A phenylalanine on a helix of the target, an Algoriphagus response regulator receiver domain-containing protein, stood out at this binding site. With a second phenylalanine and a leucine, it formed a hydrophobic patch bordered by acidic side chains.

Target sequence: MNKIFLIDDDEDDQLFFKDALELINPLLQCDTAGNGKIALEKLKNNDSLPDLIFLDLNMPVMNGFEFLTEIKNKNHFNKIPIGIFTTSNIIDDIERTKNLGAKFFFTKPSDFKVLCIKLRNLLKEDFTNEDFISIK

Starting minibinder, 72 residues: DSEEAKQLVLLVIFEALYAIKPRLRKSLSEAEREKYRRYIKTLREIQRDVKREPDEDKLIELGMRAIRILFQ

Predicted complex (target, then binder):
Amino acid sequence: MNKIFLIDDDEDDQLFFKDALELINPLLQCDTAGNGKIALEKLKNNDSLPDLIFLDLNMPVMNGFEFLTEIKNKNHFNKIPIGIFTTSNIIDDIERTKNLGAKFFFTKPSDFKVLCIKLRNLLKEDFTNEDFISIK
Amino acid sequence: DSEEAKQLVLLVIFEALYAIKPRLRKSLSEAEREKYRRYIKTLREIQRDVKREPDEDKLIELGMRAIRILFQ
């Protein structure tokens, strides 16, 4: 695990995510995009693909559901594991994103230490199998 | 040791930053919002100083400065 891609329109949440990664493993690279359209452009234009995508659901221009649907049809990118990282904990959102191929659903914690603990444990997982992980 | 001190100080800073965001959103006045923006700016400056600081005693000073912001 060397490169993470975070797709989230909230610039503060992007920084908090990078803060957590700095404590977990400062050698991890983390790229960001503010919506699904920018994310697709970065994936097409970058020679190095991410090892794991963290995807917010509520974004302008192209939301997380639209991104999941779009990337599913792109053979170059559809093998990259994608998990949801969002404020939602609604069962319909969890079920819908699972059915669209997400590997996990991680609801953003309200406490930074909890974010670090749960993110550290998540990054140890092997996403090559069919299992789905829900992190509240 | 200096790496342990760095990790502890960074944790203090990031906990502070994470806690300030909802307070900024709930602020009723522009003066209060501006105060929280200055705290965020100062905490990010301390973070940058921590990342490049090799000396444990200076890291502890930076951590104390971050803690004082939390109790203002």

All structures and binding outcomes here were computational predictions, and none was measured.

That phenylalanine, target F112, met L11, F14, E15 and Y18 of the binder's first helix, while binder L10 lay against target L23. Binder K21 and R25 formed salt bridges with target D10, and K21 also with D13. From the binder's second helix, R44 paired with target D19.

## Variant 1

Together, L11F, L17R, Y39Q and R44L made predicted binding far weaker than in the starting design. The binder could no longer be placed reliably. Losing the salt bridge from R44 to target D19 may have contributed, but no single substitution could be blamed.

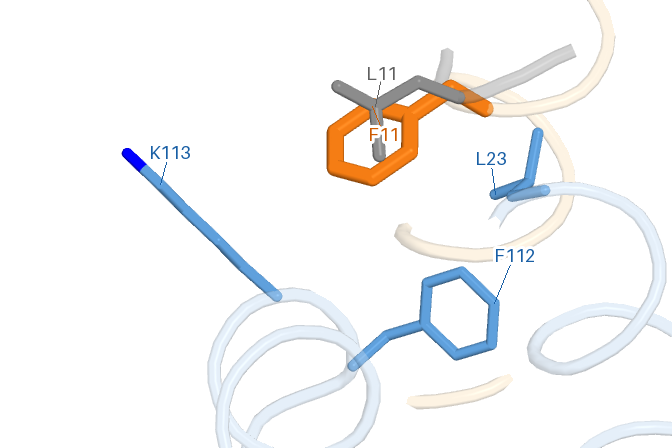
L11F near target L23, F112 and K113, with the old side chain gray, the new one orange and target residues blue. The close-ups each come from a single predicted structure, whose polar contacts are dashed; the text follows the consensus of the predictions, so the two can differ.

## Variant 2

L11K with E15H was expected to reduce affinity greatly. Both original residues had rested against target F112, and L11 also against L23. No dependable pose emerged, possibly because a charged lysine suited this hydrophobic patch poorly. The starting design remained the running best.

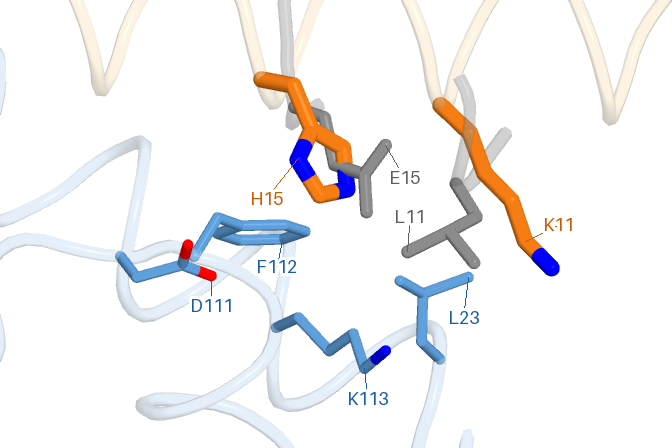
E15H and L11K beside target L23, D111, F112 and K113.

## Variant 3

With E15S alone, the modelled interface improved, and this variant became the running best. Glutamate had pressed against target F112, whereas serine only grazed it. A carboxylate is costly to shield from water, so removing one from beside an aromatic ring, on an already acidic surface, plausibly outweighed the lost packing.

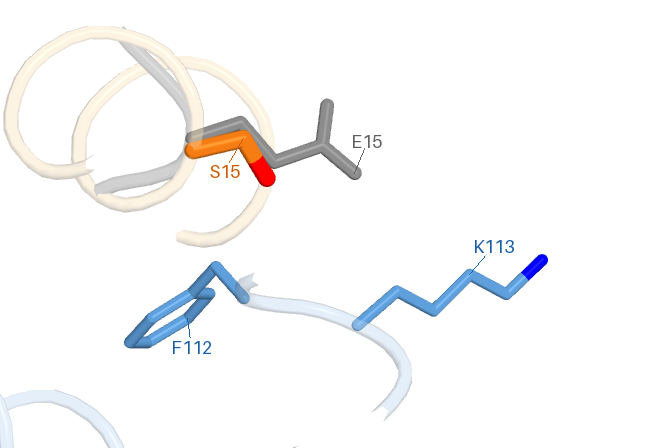
E15S next to target F112 and K113.

## Variant 4

Y18L weakened predicted binding sharply. The binder's tyrosine had nestled among target F16, S110, D111, F112 and L115 and hydrogen-bonded to the backbone of P109. Leucine left the pose uncertain, probably because it lacked both the ring's reach and the hydroxyl that tied it to this loop.

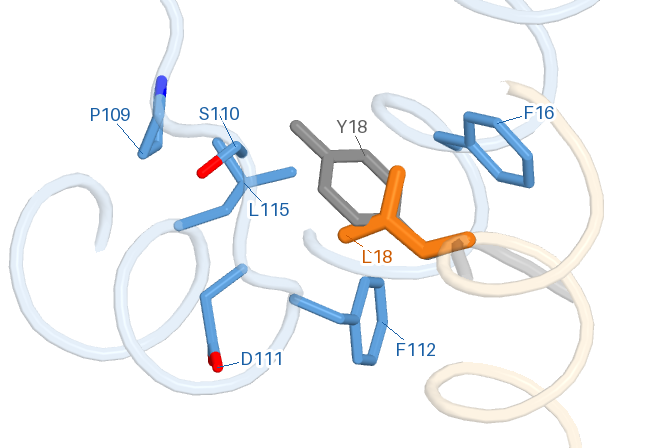
Y18L among target F16, P109, S110, D111, F112 and L115.

## Variant 5

Under Q7Y, L10V, L11E and R44Q, the modelled interface deteriorated severely. The binder adopted a different pose, with Y7 against target D19, L23 and F112, V10 against F16 and F112, and E11 against F112 and K113. Binder Q44 hydrogen-bonded to target D12, replacing the salt bridge with D19. New contacts evidently did not guarantee a better fit.

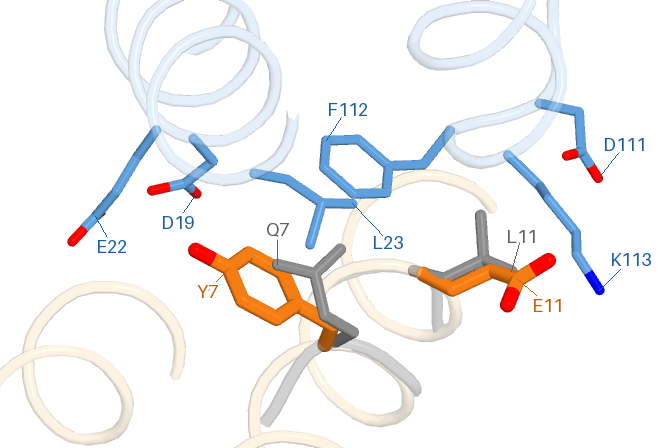
L11E and Q7Y near target D19, L23, F112 and K113, with the old binder laid onto the new pose.

## Variant 6

Combining L10I, F14N, Y18L and K51Q left predicted binding much weaker. Binder F14 and Y18 had covered much of the hydrophobic patch, and the variant had no trustworthy placement. Y18L had been damaging alone, so little could be learned about its companions.

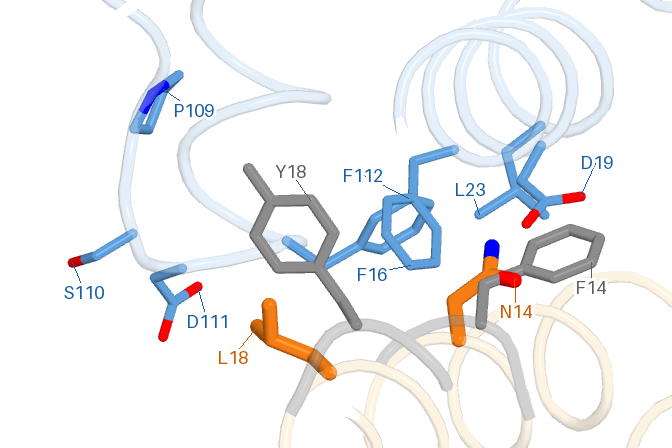
Y18L and F14N near target F16, D19, L23 and F112, with the variant laid onto the earlier pose.

## Variant 7

L11F by itself left expected affinity about the same and was not kept. The ring retained leucine's contacts with target L23 and F112 and added K113, while binder R25 lost its salt bridge to target D10. Position 11 apparently had room for a larger hydrophobic group.

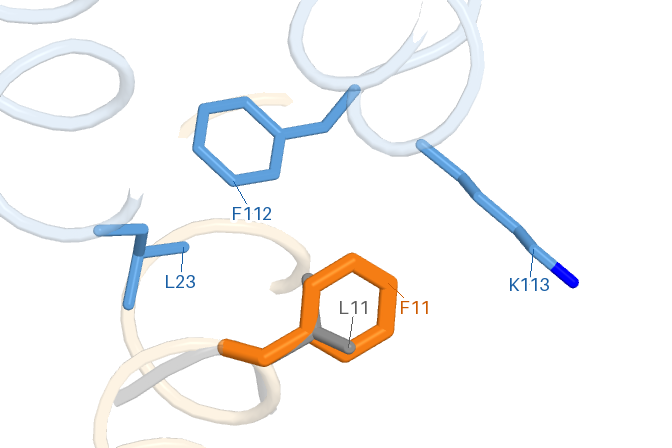
L11F alongside target L23, F112 and K113.

## Variant 8

F14I and L28S were expected to enhance affinity, and both entered the running best. Isoleucine kept target D19 and F112 but exchanged E22 and L23 for F16. Elsewhere, binder L17 settled against target F16, R44 reached target L15 and Q47 hydrogen-bonded to target D19, although L11 left target L23. The smaller side chain may have let the helices seat more closely. Loop position 28 made no lasting contact, but its contribution was not tested separately.

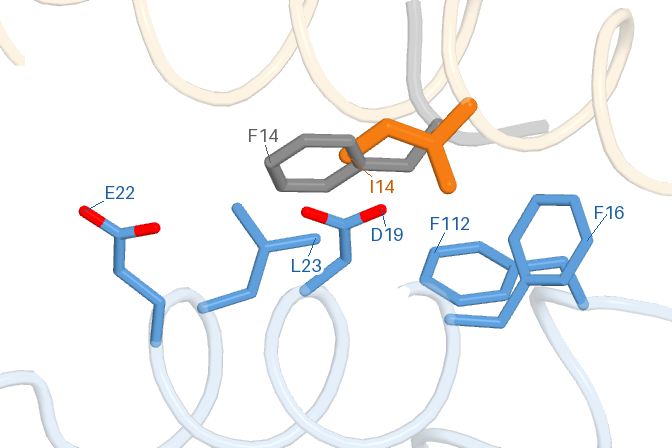
F14I among target F16, D19, E22, L23 and F112.

## Variant 9

Predicted binding was weaker with L11F and I14M. Both new side chains reached target L23, but binder positions 14 and 17 lost target F16, and L10 lost L23. A new contact between binder S15 and target F112 seemingly failed to compensate.

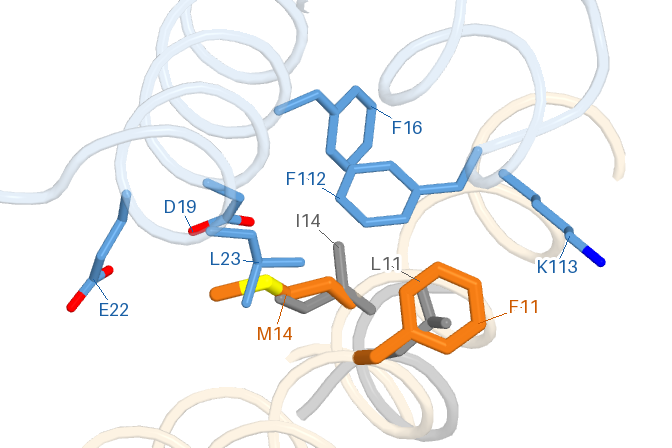
I14M and L11F near target F16, D19, L23 and F112.

## Variant 10

L11G was expected to reduce affinity substantially. Leucine had leaned on target F112 and K113, whereas glycine merely brushed L23. Glycine both removes packing surface and makes a helix less stable, and either effect could have mattered.

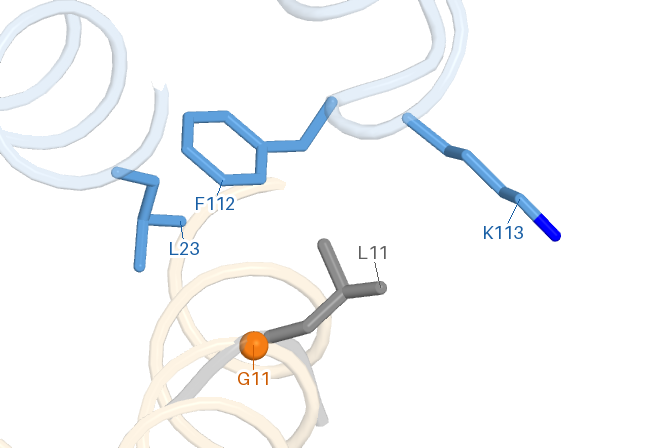
L11G beside target L23, F112 and K113.

## Variant 11

The set L10T, L17Y, Y18F and K51Y made the modelled interface deteriorate markedly. The pose shifted, with binder Y17 hydrogen-bonding to target D13 and T10 still meeting L23. Binder F18 contacted only target L115, without the bond to P109, and Y51 gave up a salt bridge to target E22. The new tyrosine at 17 may have drawn the helix away from a better arrangement.

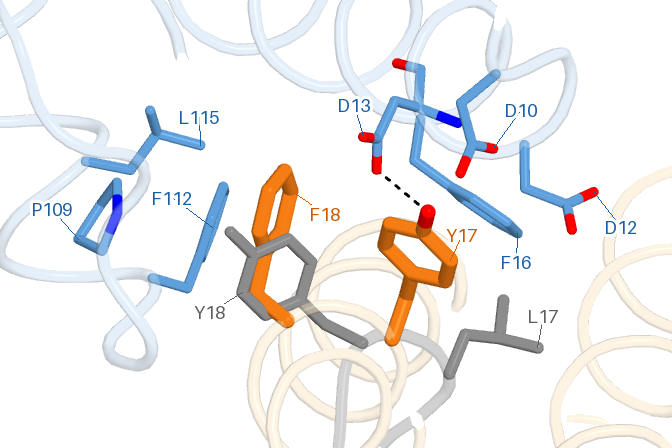
Y18F and L17Y near target D12, D13, F16, P109 and L115.

## Variant 12

After the single substitution L10F, predicted binding was far weaker. Phenylalanine kept the contact with target L23 and added E22, so the contacts did not explain the drop. The ring may simply have been too bulky for this edge of the patch.

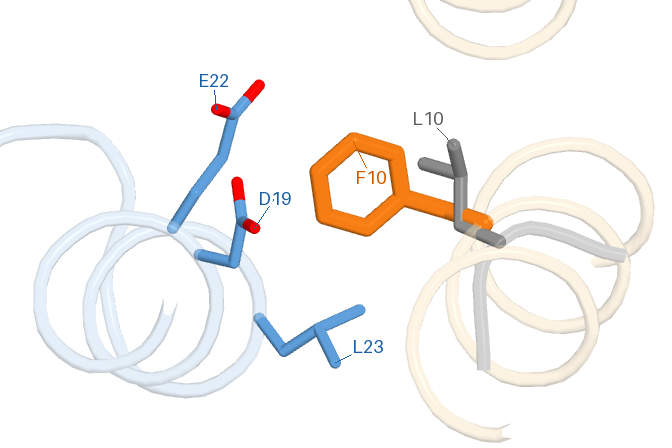
L10F next to target D19, E22 and L23.

## Variant 13

Pairing I14M with E56A was expected to reduce affinity. Methionine again traded target F16 for L23, and binder L17 again lost F16. Position 56, in the third helix, had no stable target contact. The resemblance to variant 9 suggested that compact, branched isoleucine fitted here better than long, flexible methionine.

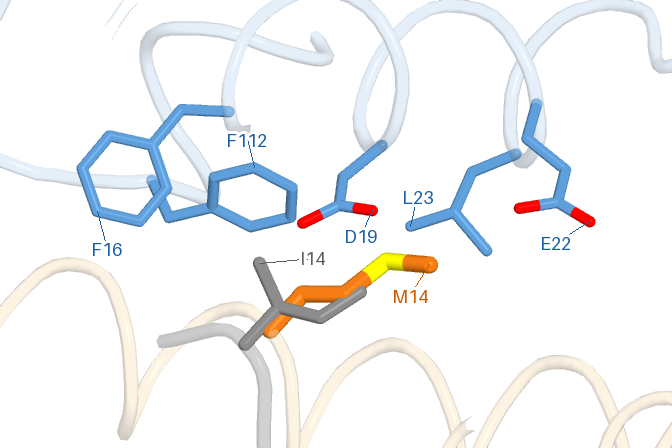
I14M among target F16, D19, E22, L23 and F112.

## Variant 14

L10I plus L11I greatly weakened predicted binding. Binder I10 scarcely reached target L23, while I11 gained L23 and kept K113 but lost F112. Isoleucine is leucine's size but branches closer to the backbone, so shape probably mattered as well as hydrophobicity.

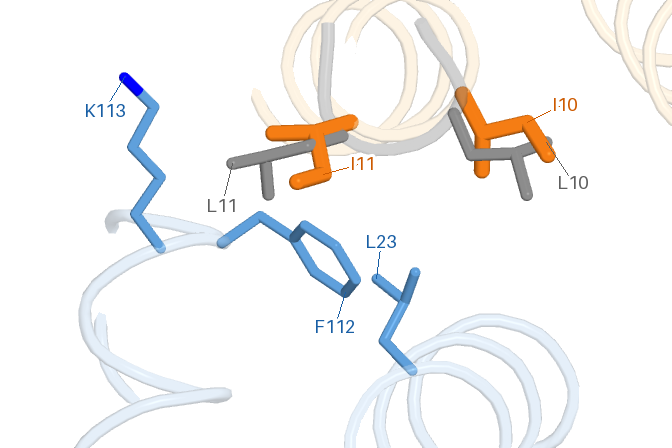
L11I and L10I beside target L23, F112 and K113.

## Variant 15

With L11I, I14V, Y18F and K21M, the modelled interface deteriorated badly. Binder V14 preserved its predecessor's contacts, but I11 only skimmed the patch. F18 stayed near the target loop without the hydrogen bond to P109, and M21 lost the salt bridges to target D10 and D13. These polar losses were plausible causes, though neither was isolated.

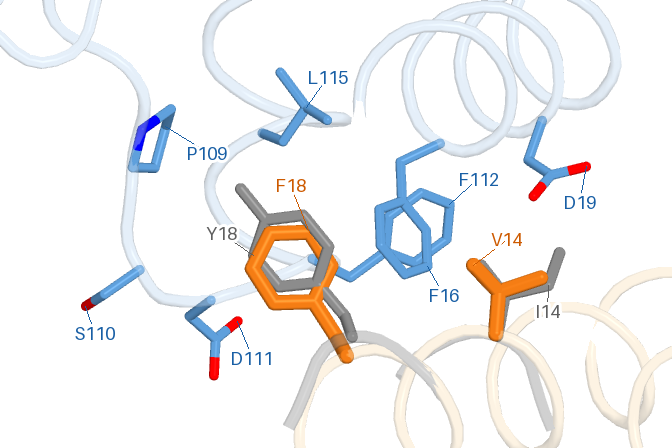
Y18F and I14V near target F16, D19, P109 and F112.

## Variant 16

Q7R, L11F, P22Q and E30P strengthened predicted binding, and all were carried into the running best. Binder Q22 gained a contact with target S110, F11 kept F112 and K113, and neither R7 nor P30 engaged the target consistently. Binder R25 gained a salt bridge to target D13, while K51 lost its bridge to E22 and L10 left L23. Replacing a helical proline may have steadied the first helix, but the credit belonged to the whole set.

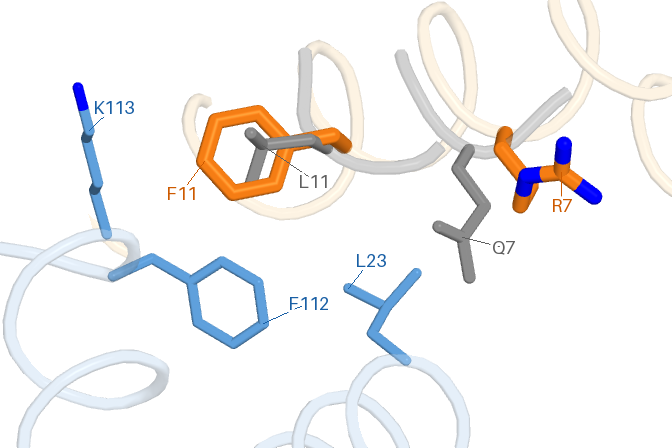
L11F and Q7R near target L23, F112 and K113.

## Variant 17

L17N, Y18E, R25H and Q47K together were expected to reduce affinity drastically. The original residues had contacted target F16, P109, D13 and D19, respectively, and no reliable pose remained. Putting glutamate into the tyrosine's largely hydrophobic niche was probably especially costly.

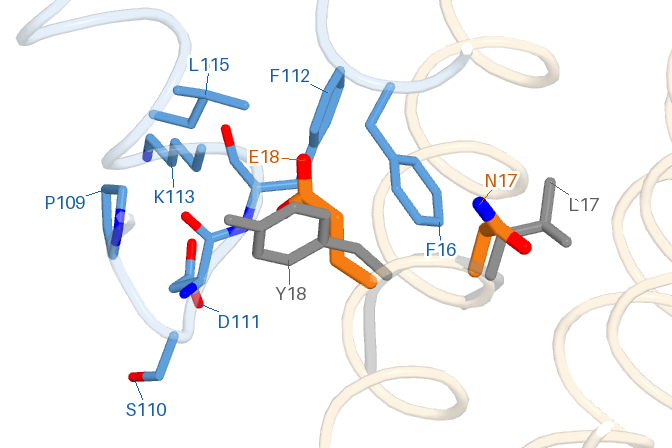
Y18E and L17N near target F16, P109, F112 and L115, with the variant laid onto the earlier pose.

## Variant 18

I69V left predicted binding essentially unchanged and was not adopted. Neither side chain at this third-helix position held a target contact. Binder R7 gained a hydrogen bond to the backbone of target L23, without evident benefit.

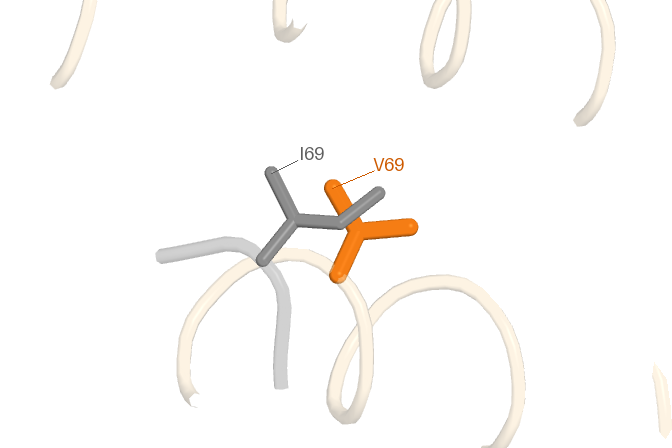
I69V, with no target residue close enough to be drawn.

## Variant 19

With F11L, L17I, R25D and K51I, expected affinity held roughly level, and the running best stood. Binder L11 and I17 kept their predecessors' contacts, while I51 made none. D25 lost the salt bridge to target D13 and exchanged a like-charge neighbour, target K108, for another, D10. Binder I14 also lost target F16, and Y18 lost L115. Unless the substitutions offset each other, these contacts were dispensable.

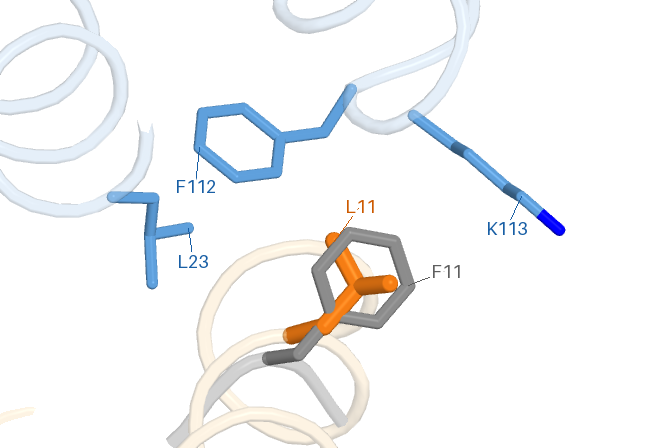
F11L beside target L23, F112 and K113.

## The final design

The overall best was variant 16, carrying Q7R, L11F, F14I, E15S, P22Q, L28S and E30P. Its interface was modelled with confidence, and its predicted binding was far stronger than at the start.

Final sequence: DSEEAKRLVLFVIISALYAIKQRLRKSSSPAEREKYRRYIKTLREIQRDVKREPDEDKLIELGMRAIRILFQ

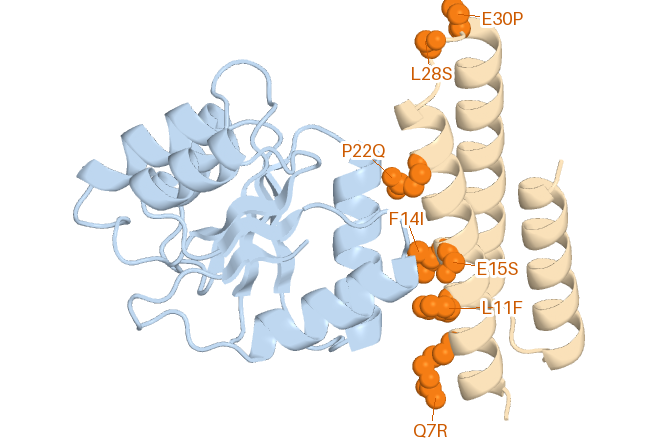
The final complex, with the target pale blue, the binder pale orange and side chains that differ from the start as orange spheres.

The predictions favored a helix presenting a hydrophobic stripe to target F16 and F112: leucine or phenylalanine at binder position 11, isoleucine at 14, and leucine or isoleucine at 17. Tyrosine at 18 completed the stripe and hydrogen-bonded to the backbone of target P109. Alongside it, serine was preferred to glutamate at 15, and no replacement improved on leucine at 10.

Around this core, the favored design answered the target's acidic rim with binder K21 near D10 and D12, and binder R44 and Q47 near D19, although none was tested alone. Positive charge at binder positions 25 and 51 appeared less important. The predictions argued most directly against leucine at 18, glycine at 11 and phenylalanine at 10. With less certainty, since these came in combinations, they also disfavored methionine at 14, charge or isoleucine at 11, and removing the hydroxyl of Y18 or the charges of K21 and R44.